Q: The target is a HIT family protein from Flavobacteriales: MTSIFSKIVKNELNCFKIHEDKNHLAFLDIRPNTKGHTLCIPKKENDYIFDLSEKEFLDLMKFARIVAVGLKKVIDCSRIAISVVGLEINHTHIHLIPINSMDDLNFNYNVSFSEEEMKNIAEKIKDSISY

The starting design is a 91-residue minibinder: MEYELLERYKLVKEEDGKRYVRVLEVYRADGELRAYQLTAVYKDGKVIKEFKRPRGKVPRWQVDMLKYQFDSIHDEDPDFDLKKYKVSPLD

This is the structural model for those sequences.
Amino acid sequence: MTSIFSKIVKNELNCFKIHEDKNHLAFLDIRPNTKGHTLCIPKKENDYIFDLSEKEFLDLMKFARIVAVGLKKVIDCSRIAISVVGLEINHTHIHLIPINSMDDLNFNYNVSFSEEEMKNIAEKIKDSISY
Amino acid sequence: MEYELLERYKLVKEEDGKRYVRVLEVYRADGELRAYQLTAVYKDGKVIKEFKRPRGKVPRWQVDMLKYQFDSIHDEDPDFDLKKYKVSPLD
Repeated sequence: MTSIFSKIVKNELNCFKIHEDKNHLAFLDIRPNTKGHTLCIPKKENDYIFDLSEKEFLDLMKFARIVAVGLKKVIDCSRIAISVVGLEINHTHIHLIPINSMDDLNFNYNVSFSEEEMKNIAEKIKDSISY
Repeated sequence: MEYELLERYKLVKEEDGKRYVRVLEVYRADGELRAYQLTAVYKDGKVIKEFKRPRGKVPRWQVDMLKYQFDSIHDEDPDFDLKKYKVSPLD
């Protein structure tokens, strides 16, 4: 079964893209916990992150680190939290969540932005990662 | 707070004794849109896997994107039975 994230990789669904390399894609979560909440995914469809090979897992983490460093430059926050869950979407994804308190990690909570605000947030983060 | 249900989308399939369920419900409350989402798997009346997003505020563009994602899941796996229910127009 093709995941909605695989459709985003194929440009069949839109996203607020932040960063991309040959095997990975990063984009904003559309129901963010906090401003800048970002998802990093392998382009290869895989459900459970620990079914990835060691190389695939390490490469994904390396990609996520690059994104997190850029995210921290743009978003005013104490730190970037890393989380992997996978109960909602059956495609491996790393949550990068700008946090100031543990409440910012509560997935029952979200913040809302206009579509224009989301585009602006993604552009600023994308620019921070550029060479 | 009073929630008015506007739309309900449900995907259901049965496979290998498991029932796979996805729900999207759109509400109006205090002049704002809110969405509930459920992703779940059941077997023999027991919850195997479950993720809920309670009725949080969602702007119109996000509602449209969530609905589009729902349709695309059904398009890729037509074994899901997609049901759509509209209570009132979203003006």

Where do they meet?

A: All structures and binding outcomes here come from computation, not measurement. The binder's sheet covers target Leu87, Glu88 and Phe107 and, with an adjoining loop, holds target Arg31. Its helix runs past target Ile4, Lys7, Leu13 and Ile30, setting binder Trp61 against target Phe16 and Met118.

Q: Binder Arg53 forms a salt bridge with target Glu88 but lies against the like-charged Arg31, while binder Pro54 touches target Asn108 and hydrogen-bonds to Arg31. Does R53Q/P54F enhance binding?

A: No, it greatly reduces predicted binding. No reliable bound arrangement emerges, so the lost charge and the added bulk are only suspects.

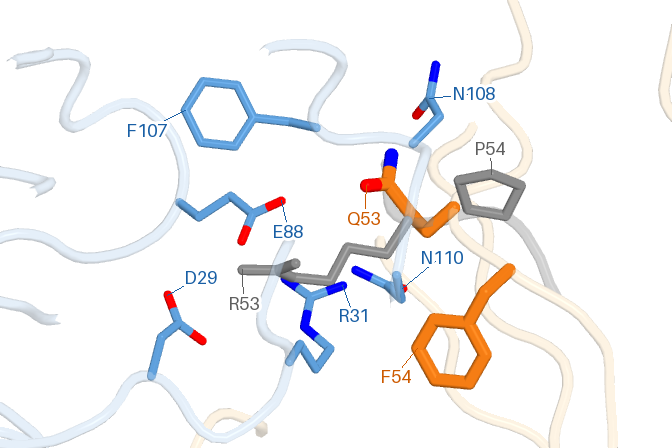
R53Q/P54F, with old side chains gray, new ones orange and target residues blue, including Arg31, Glu88 and Asn108. Here and below, any dashes link polar atoms that lie close in one sampled model; the text counts only contacts that most of the models share.

Q: Binder Glu76 touches target Thr2 and pairs with Lys7; binder Asp77 touches target Met1. If we introduce E76D/D77N, should we expect improvement?

A: Yes, improvement is expected, and this becomes the current lead. Asp76 keeps the salt bridge, Asn77 stays on Met1, and binder Ser72 gains a side-chain hydrogen bond to Lys7. The shorter acid may position that lysine better, though either substitution could be responsible.

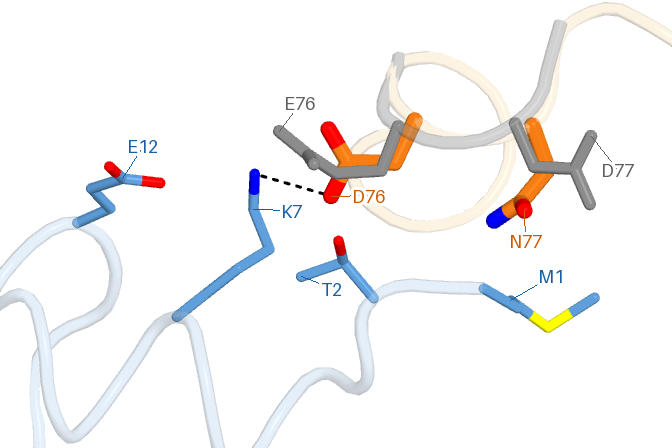
E76D/D77N beside target Met1, Thr2 and Lys7.

Q: Binder Gln62 hydrogen-bonds to the backbone of target Ile30, and binder Ile73 rests on target Ile4. What does Q62W/I73F mean for target engagement?

A: Probably much weaker engagement. Trp62 keeps the bond and lies against target Ile30 and Arg31, but Phe73 shifts to target Met1. Binder Arg53 and Ser72 lose their bonds to target Glu88 and Lys7, suggesting the rings displace the binder.

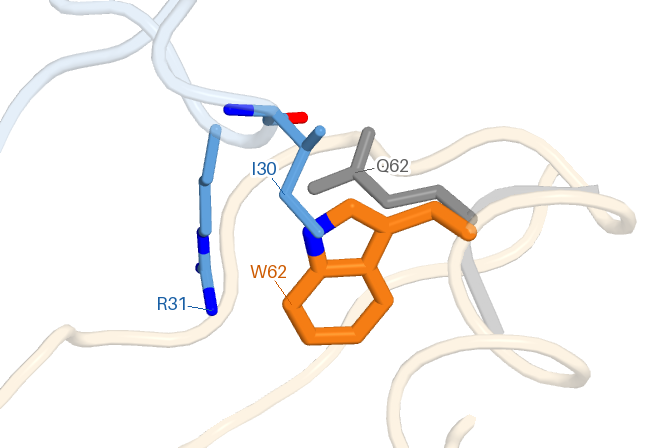
Q62W beside target Ile30 and Arg31.

Q: Binder Pro54 contacts target Arg31 and Asn108, and binder Gln69 touches target Ile4. How does P54G/Q69M change affinity?

A: It is predicted to raise it, and both substitutions join the current lead. Gly54 gives up Asn108 but keeps its backbone bond to Arg31, while binder Arg53 gains a salt bridge to target Asp29 and a bond to Arg31's backbone. Glycine may let the loop settle, and methionine probably suits the nonpolar Ile4 it touches.

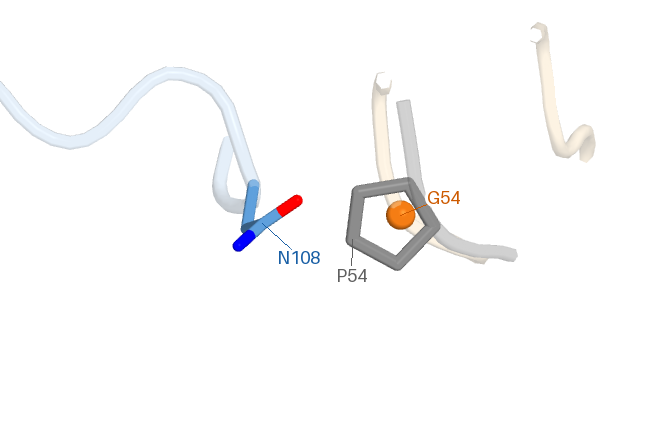
P54G beside target Asn108.

Q: Binder Met69 sits on target Ile4, and binder Ser72 hydrogen-bonds to target Lys7. Does M69D/S72K enhance binding?

A: No, modelled binding falls sharply. Both residues keep their neighbours, but the hydrogen bond goes and binder Ile73 leaves Ile4. An acid against a hydrocarbon and a lysine against a lysine are both plausible penalties.

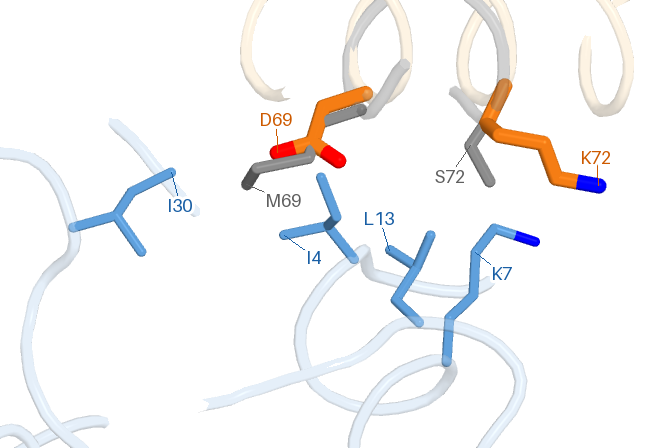
M69D/S72K beside target Ile4, Lys7, Leu13 and Ile30.

Q: Binder Glu50 grazes target Leu87, and binder Ile73 contacts target Ile4. Should we expect E50D/I73V to improve the binder?

A: No, expect a large decline. Asp50 stays peripheral, while Val73 loses Ile4 and only brushes target Met1. Binder Arg22 and Asp76 lose their bonds to target Glu88 and Lys7. Valine may be too short to anchor this end of the helix.

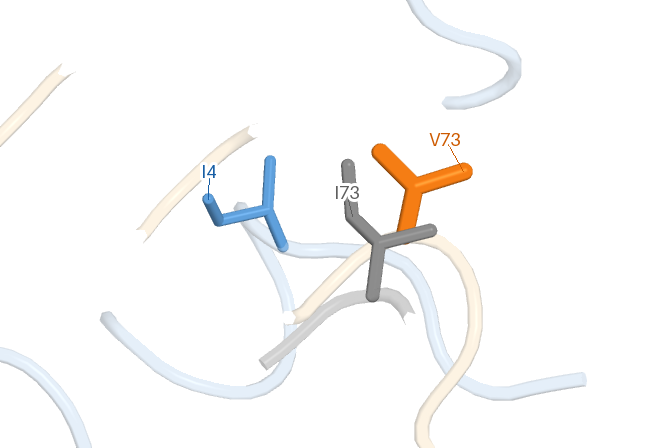
I73V beside target Ile4.

Q: Binder Lys52 skims target Phe107 and Asn108, and the backbone of binder Gly54 bonds to target Arg31. Predict the consequence of K52L/G54Y for engagement.

A: Probably far weaker engagement, with no dependable placement of the binder. Both rounds with an aromatic residue at 54 end this way, hinting that the loop lacks room, though neither isolates that substitution.

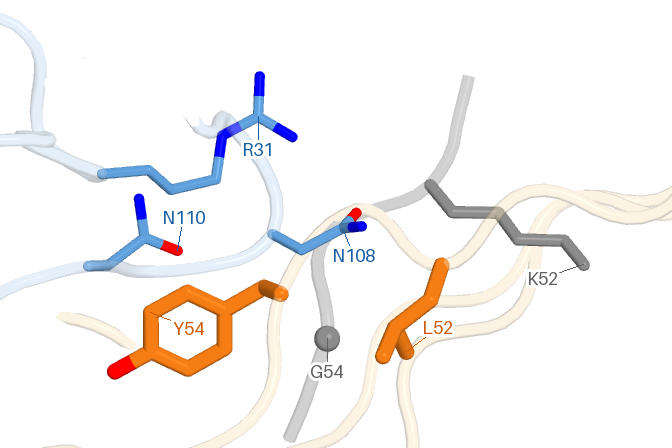
K52L/G54Y beside target Arg31, Asn108 and Asn110.

Q: Binder Phe51 lies across target Leu87, Glu88 and Phe107, while binder Arg55 just reaches target Arg31. How does F51L/R55Y change affinity?

A: It lowers predicted affinity greatly, leaving the complex too uncertain to read contacts from. Leucine may cover that patch less well than a flat ring.

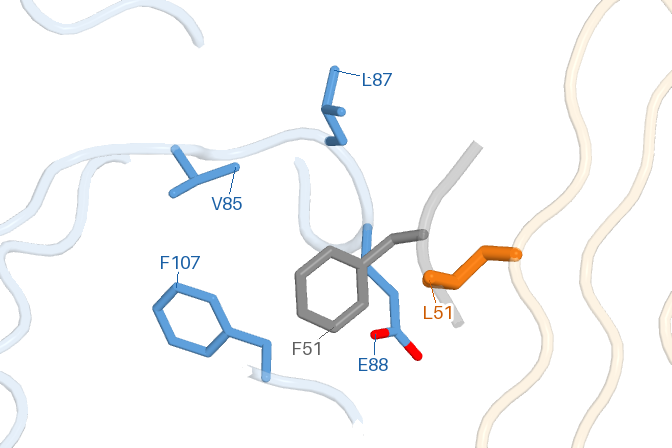
F51L beside target Leu87, Glu88 and Phe107.

Q: Binder Glu50 brushes target Leu87, and binder Arg53 bridges target Asp29 and Glu88. Does E50L/R53A enhance binding?

A: No, computed binding drops steeply, and no trustworthy complex forms. Alanine can make neither salt bridge, which seems a likelier cause than the change at peripheral position 50.

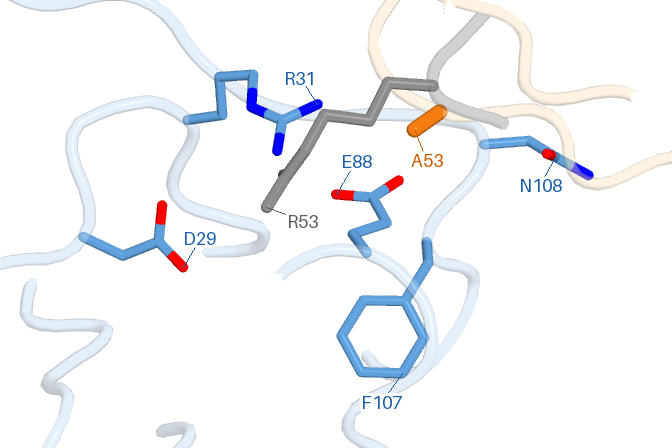
R53A beside target Asp29, Arg31 and Glu88.

Q: Binder Lys13 grazes target Met1; binder Lys49 touches target Leu87 and hydrogen-bonds to Asn90. If we introduce K13I/K49F, should we expect improvement?

A: No, expect a steep decline. Ile13 makes no lasting contact, and Phe49 keeps Leu87 without the Asn90 bond. Binder Arg55 gains target Asn108 and Tyr109, but binder Phe51, Arg53 and Gly54 lose their links to target Leu87, Asp29 and Arg31, respectively. The lysine's polar tip may help align the strand.

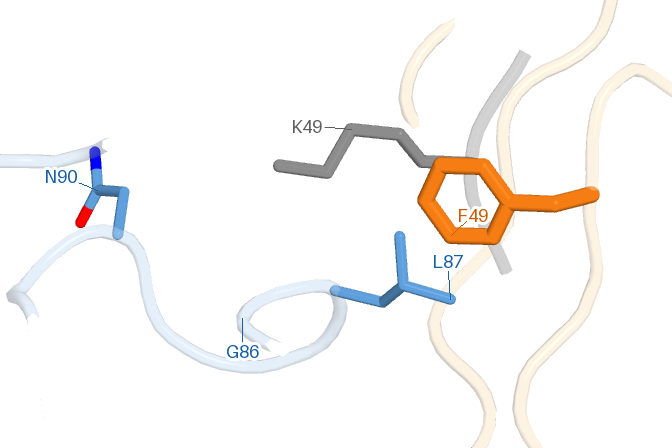
K49F beside target Leu87 and Asn90.

Q: Binder Ala35 bonds through its backbone to target Arg31, and binder Phe80 skims target Met1. What does A35L/F80L mean for engagement?

A: Much weaker engagement is predicted. Leu35 keeps the bond and presses on Arg31, while Leu80 has no stable partner. Binder Arg53 turns toward target Asn33 and Phe107 and loses both salt bridges, perhaps because Leu35 crowds the site.

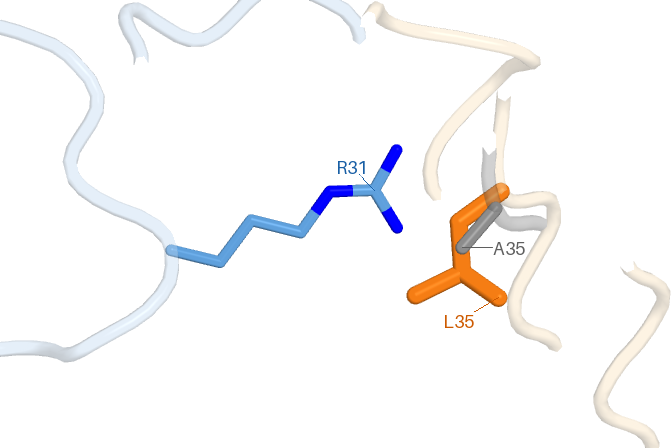
A35L beside target Arg31.

Q: Binder Arg22 bonds to the backbone of target Glu88, and binder Ile73 rests on target Ile4. How does R22Q/I73L change affinity?

A: It is expected to lower it, though less severely. Gln22 loses contact, while Leu73 still meets Ile4. The missing hydrogen bond is the likely cost, but leucine's different shape could contribute.

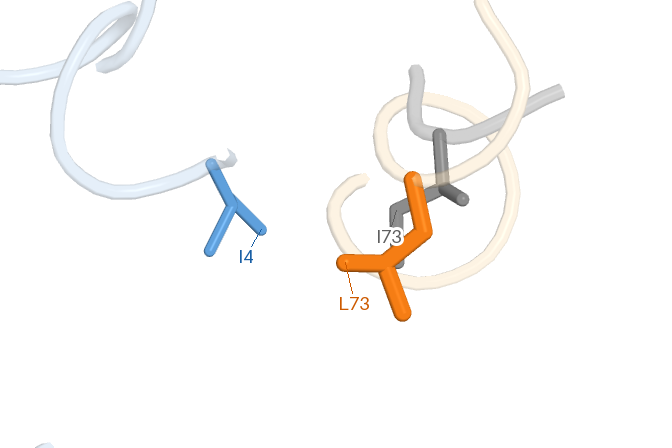
I73L beside target Ile4.

Q: Binder Phe51 covers target Leu87, Glu88 and Phe107, and binder Arg55 grazes target Arg31. Does F51M/R55M enhance binding?

A: No, it sharply reduces predicted binding. Met51 touches the same residues and Met55 brushes target Asn108, so the contacts don't explain the drop. Both rounds that replace Phe51 also replace Arg55, so either could matter.

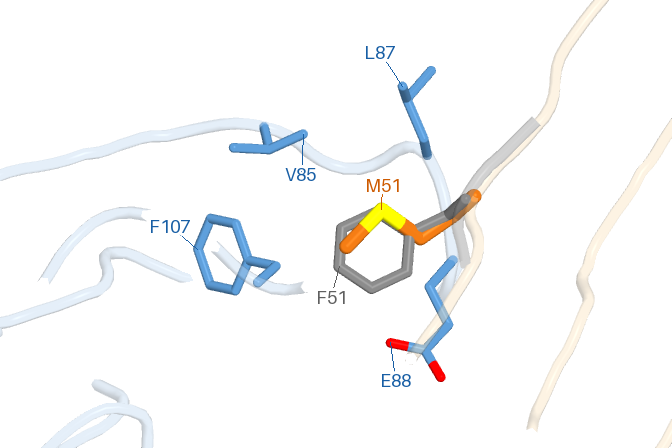
F51M beside target Leu87, Glu88 and Phe107.

Q: Binder Gly54 bonds to target Arg31, and binder Pro59 skims target Ser112 and Phe113. Should we expect G54P/P59Q to improve the binder?

A: No, expect a large decline. Pro54 keeps the bond and regains target Asn108, and Gln59 stays marginal. However, binder Arg53 and Asp76 lose their salt bridges. This fits the idea that glycine lets Arg53 settle, though losing Pro59 may also reshape the loop.

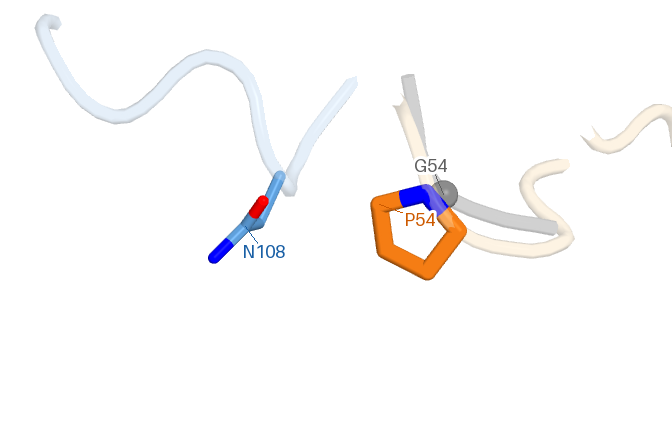
G54P beside target Asn108.

Q: Binder Arg22 and Gln62 bond to the backbones of target Glu88 and Ile30, respectively. Predict the consequence of R22Y/Q62Y for engagement.

A: Probably far weaker engagement. Tyr22 finds no steady partner, Tyr62 leans on target Ile30 and Arg31 without the hydrogen bond, and binder Gly54 loses its bond to Arg31. The added surface apparently cannot repay those polar losses.

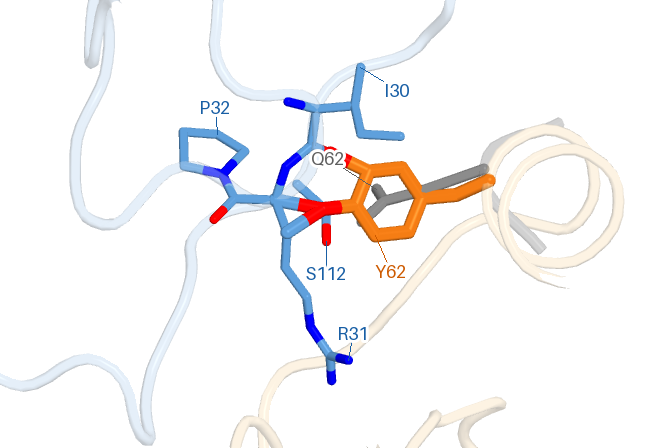
Q62Y beside target Ile30, Arg31, Pro32 and Ser112.

Q: Binder Gln62 bonds to target Ile30, which binder Leu66 only brushes. How does Q62W/L66M change affinity?

A: It lowers modelled affinity. Trp62 trades the bond for contact with target Ile30 and Arg31, and Met66 remains marginal. Binder Arg53 swings to target Phe107, losing both salt bridges, and binder Arg22 releases target Glu88. Bulk beside Arg31 again seems to disturb the polar network.

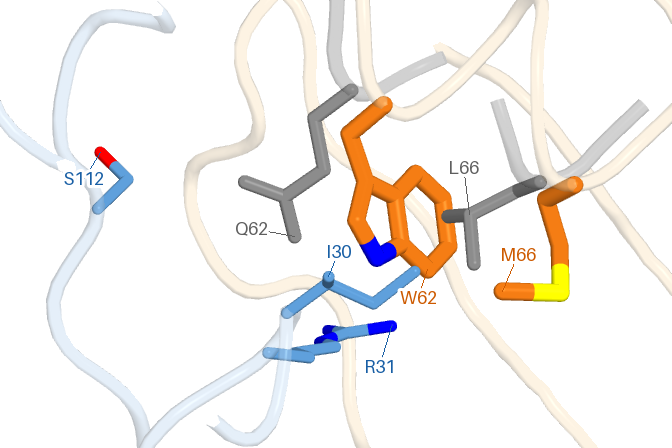
Q62W/L66M beside target Ile30, Arg31 and Ser112.

Q: Which design comes out best?

A: The one carrying P54G/Q69M/E76D/D77N, predicted to be far better than the start, with a confidently modelled interface: MEYELLERYKLVKEEDGKRYVRVLEVYRADGELRAYQLTAVYKDGKVIKEFKRGRGKVPRWQVDMLKYMFDSIHDDNPDFDLKKYKVSPLD

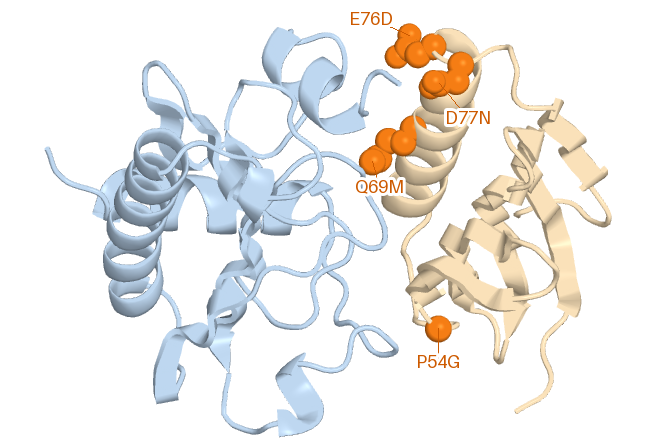
The final complex, with the target pale blue, the binder pale orange and side chains that differ from the start as orange spheres.

Q: What does this target want from a binder?

A: The predictions favor a precise polar network around target Asp29, Arg31 and Glu88, although the substitutions come in pairs, so individual roles are inferred. On the binder, that means arginine at 53 to bridge the two acids, glycine at 54, a small residue at 35, and hydrogen-bonding side chains at Arg22, Lys49 and Gln62. Binder Phe51, over target Leu87 and Phe107, is best kept together with binder Arg55.

Along the helix, they favor nonpolar Met69 and Ile73 against target Ile4, and small polar Ser72 and acidic Asp76 at target Lys7, followed by neutral Asn77. Binder Trp61, Met65 and Tyr68 also line the interface, but no round varies them.

They disfavor rings or added bulk near target Arg31, charge against target Ile4, a positive residue facing target Lys7, and extra contact gained at the cost of binder Arg53's salt bridges.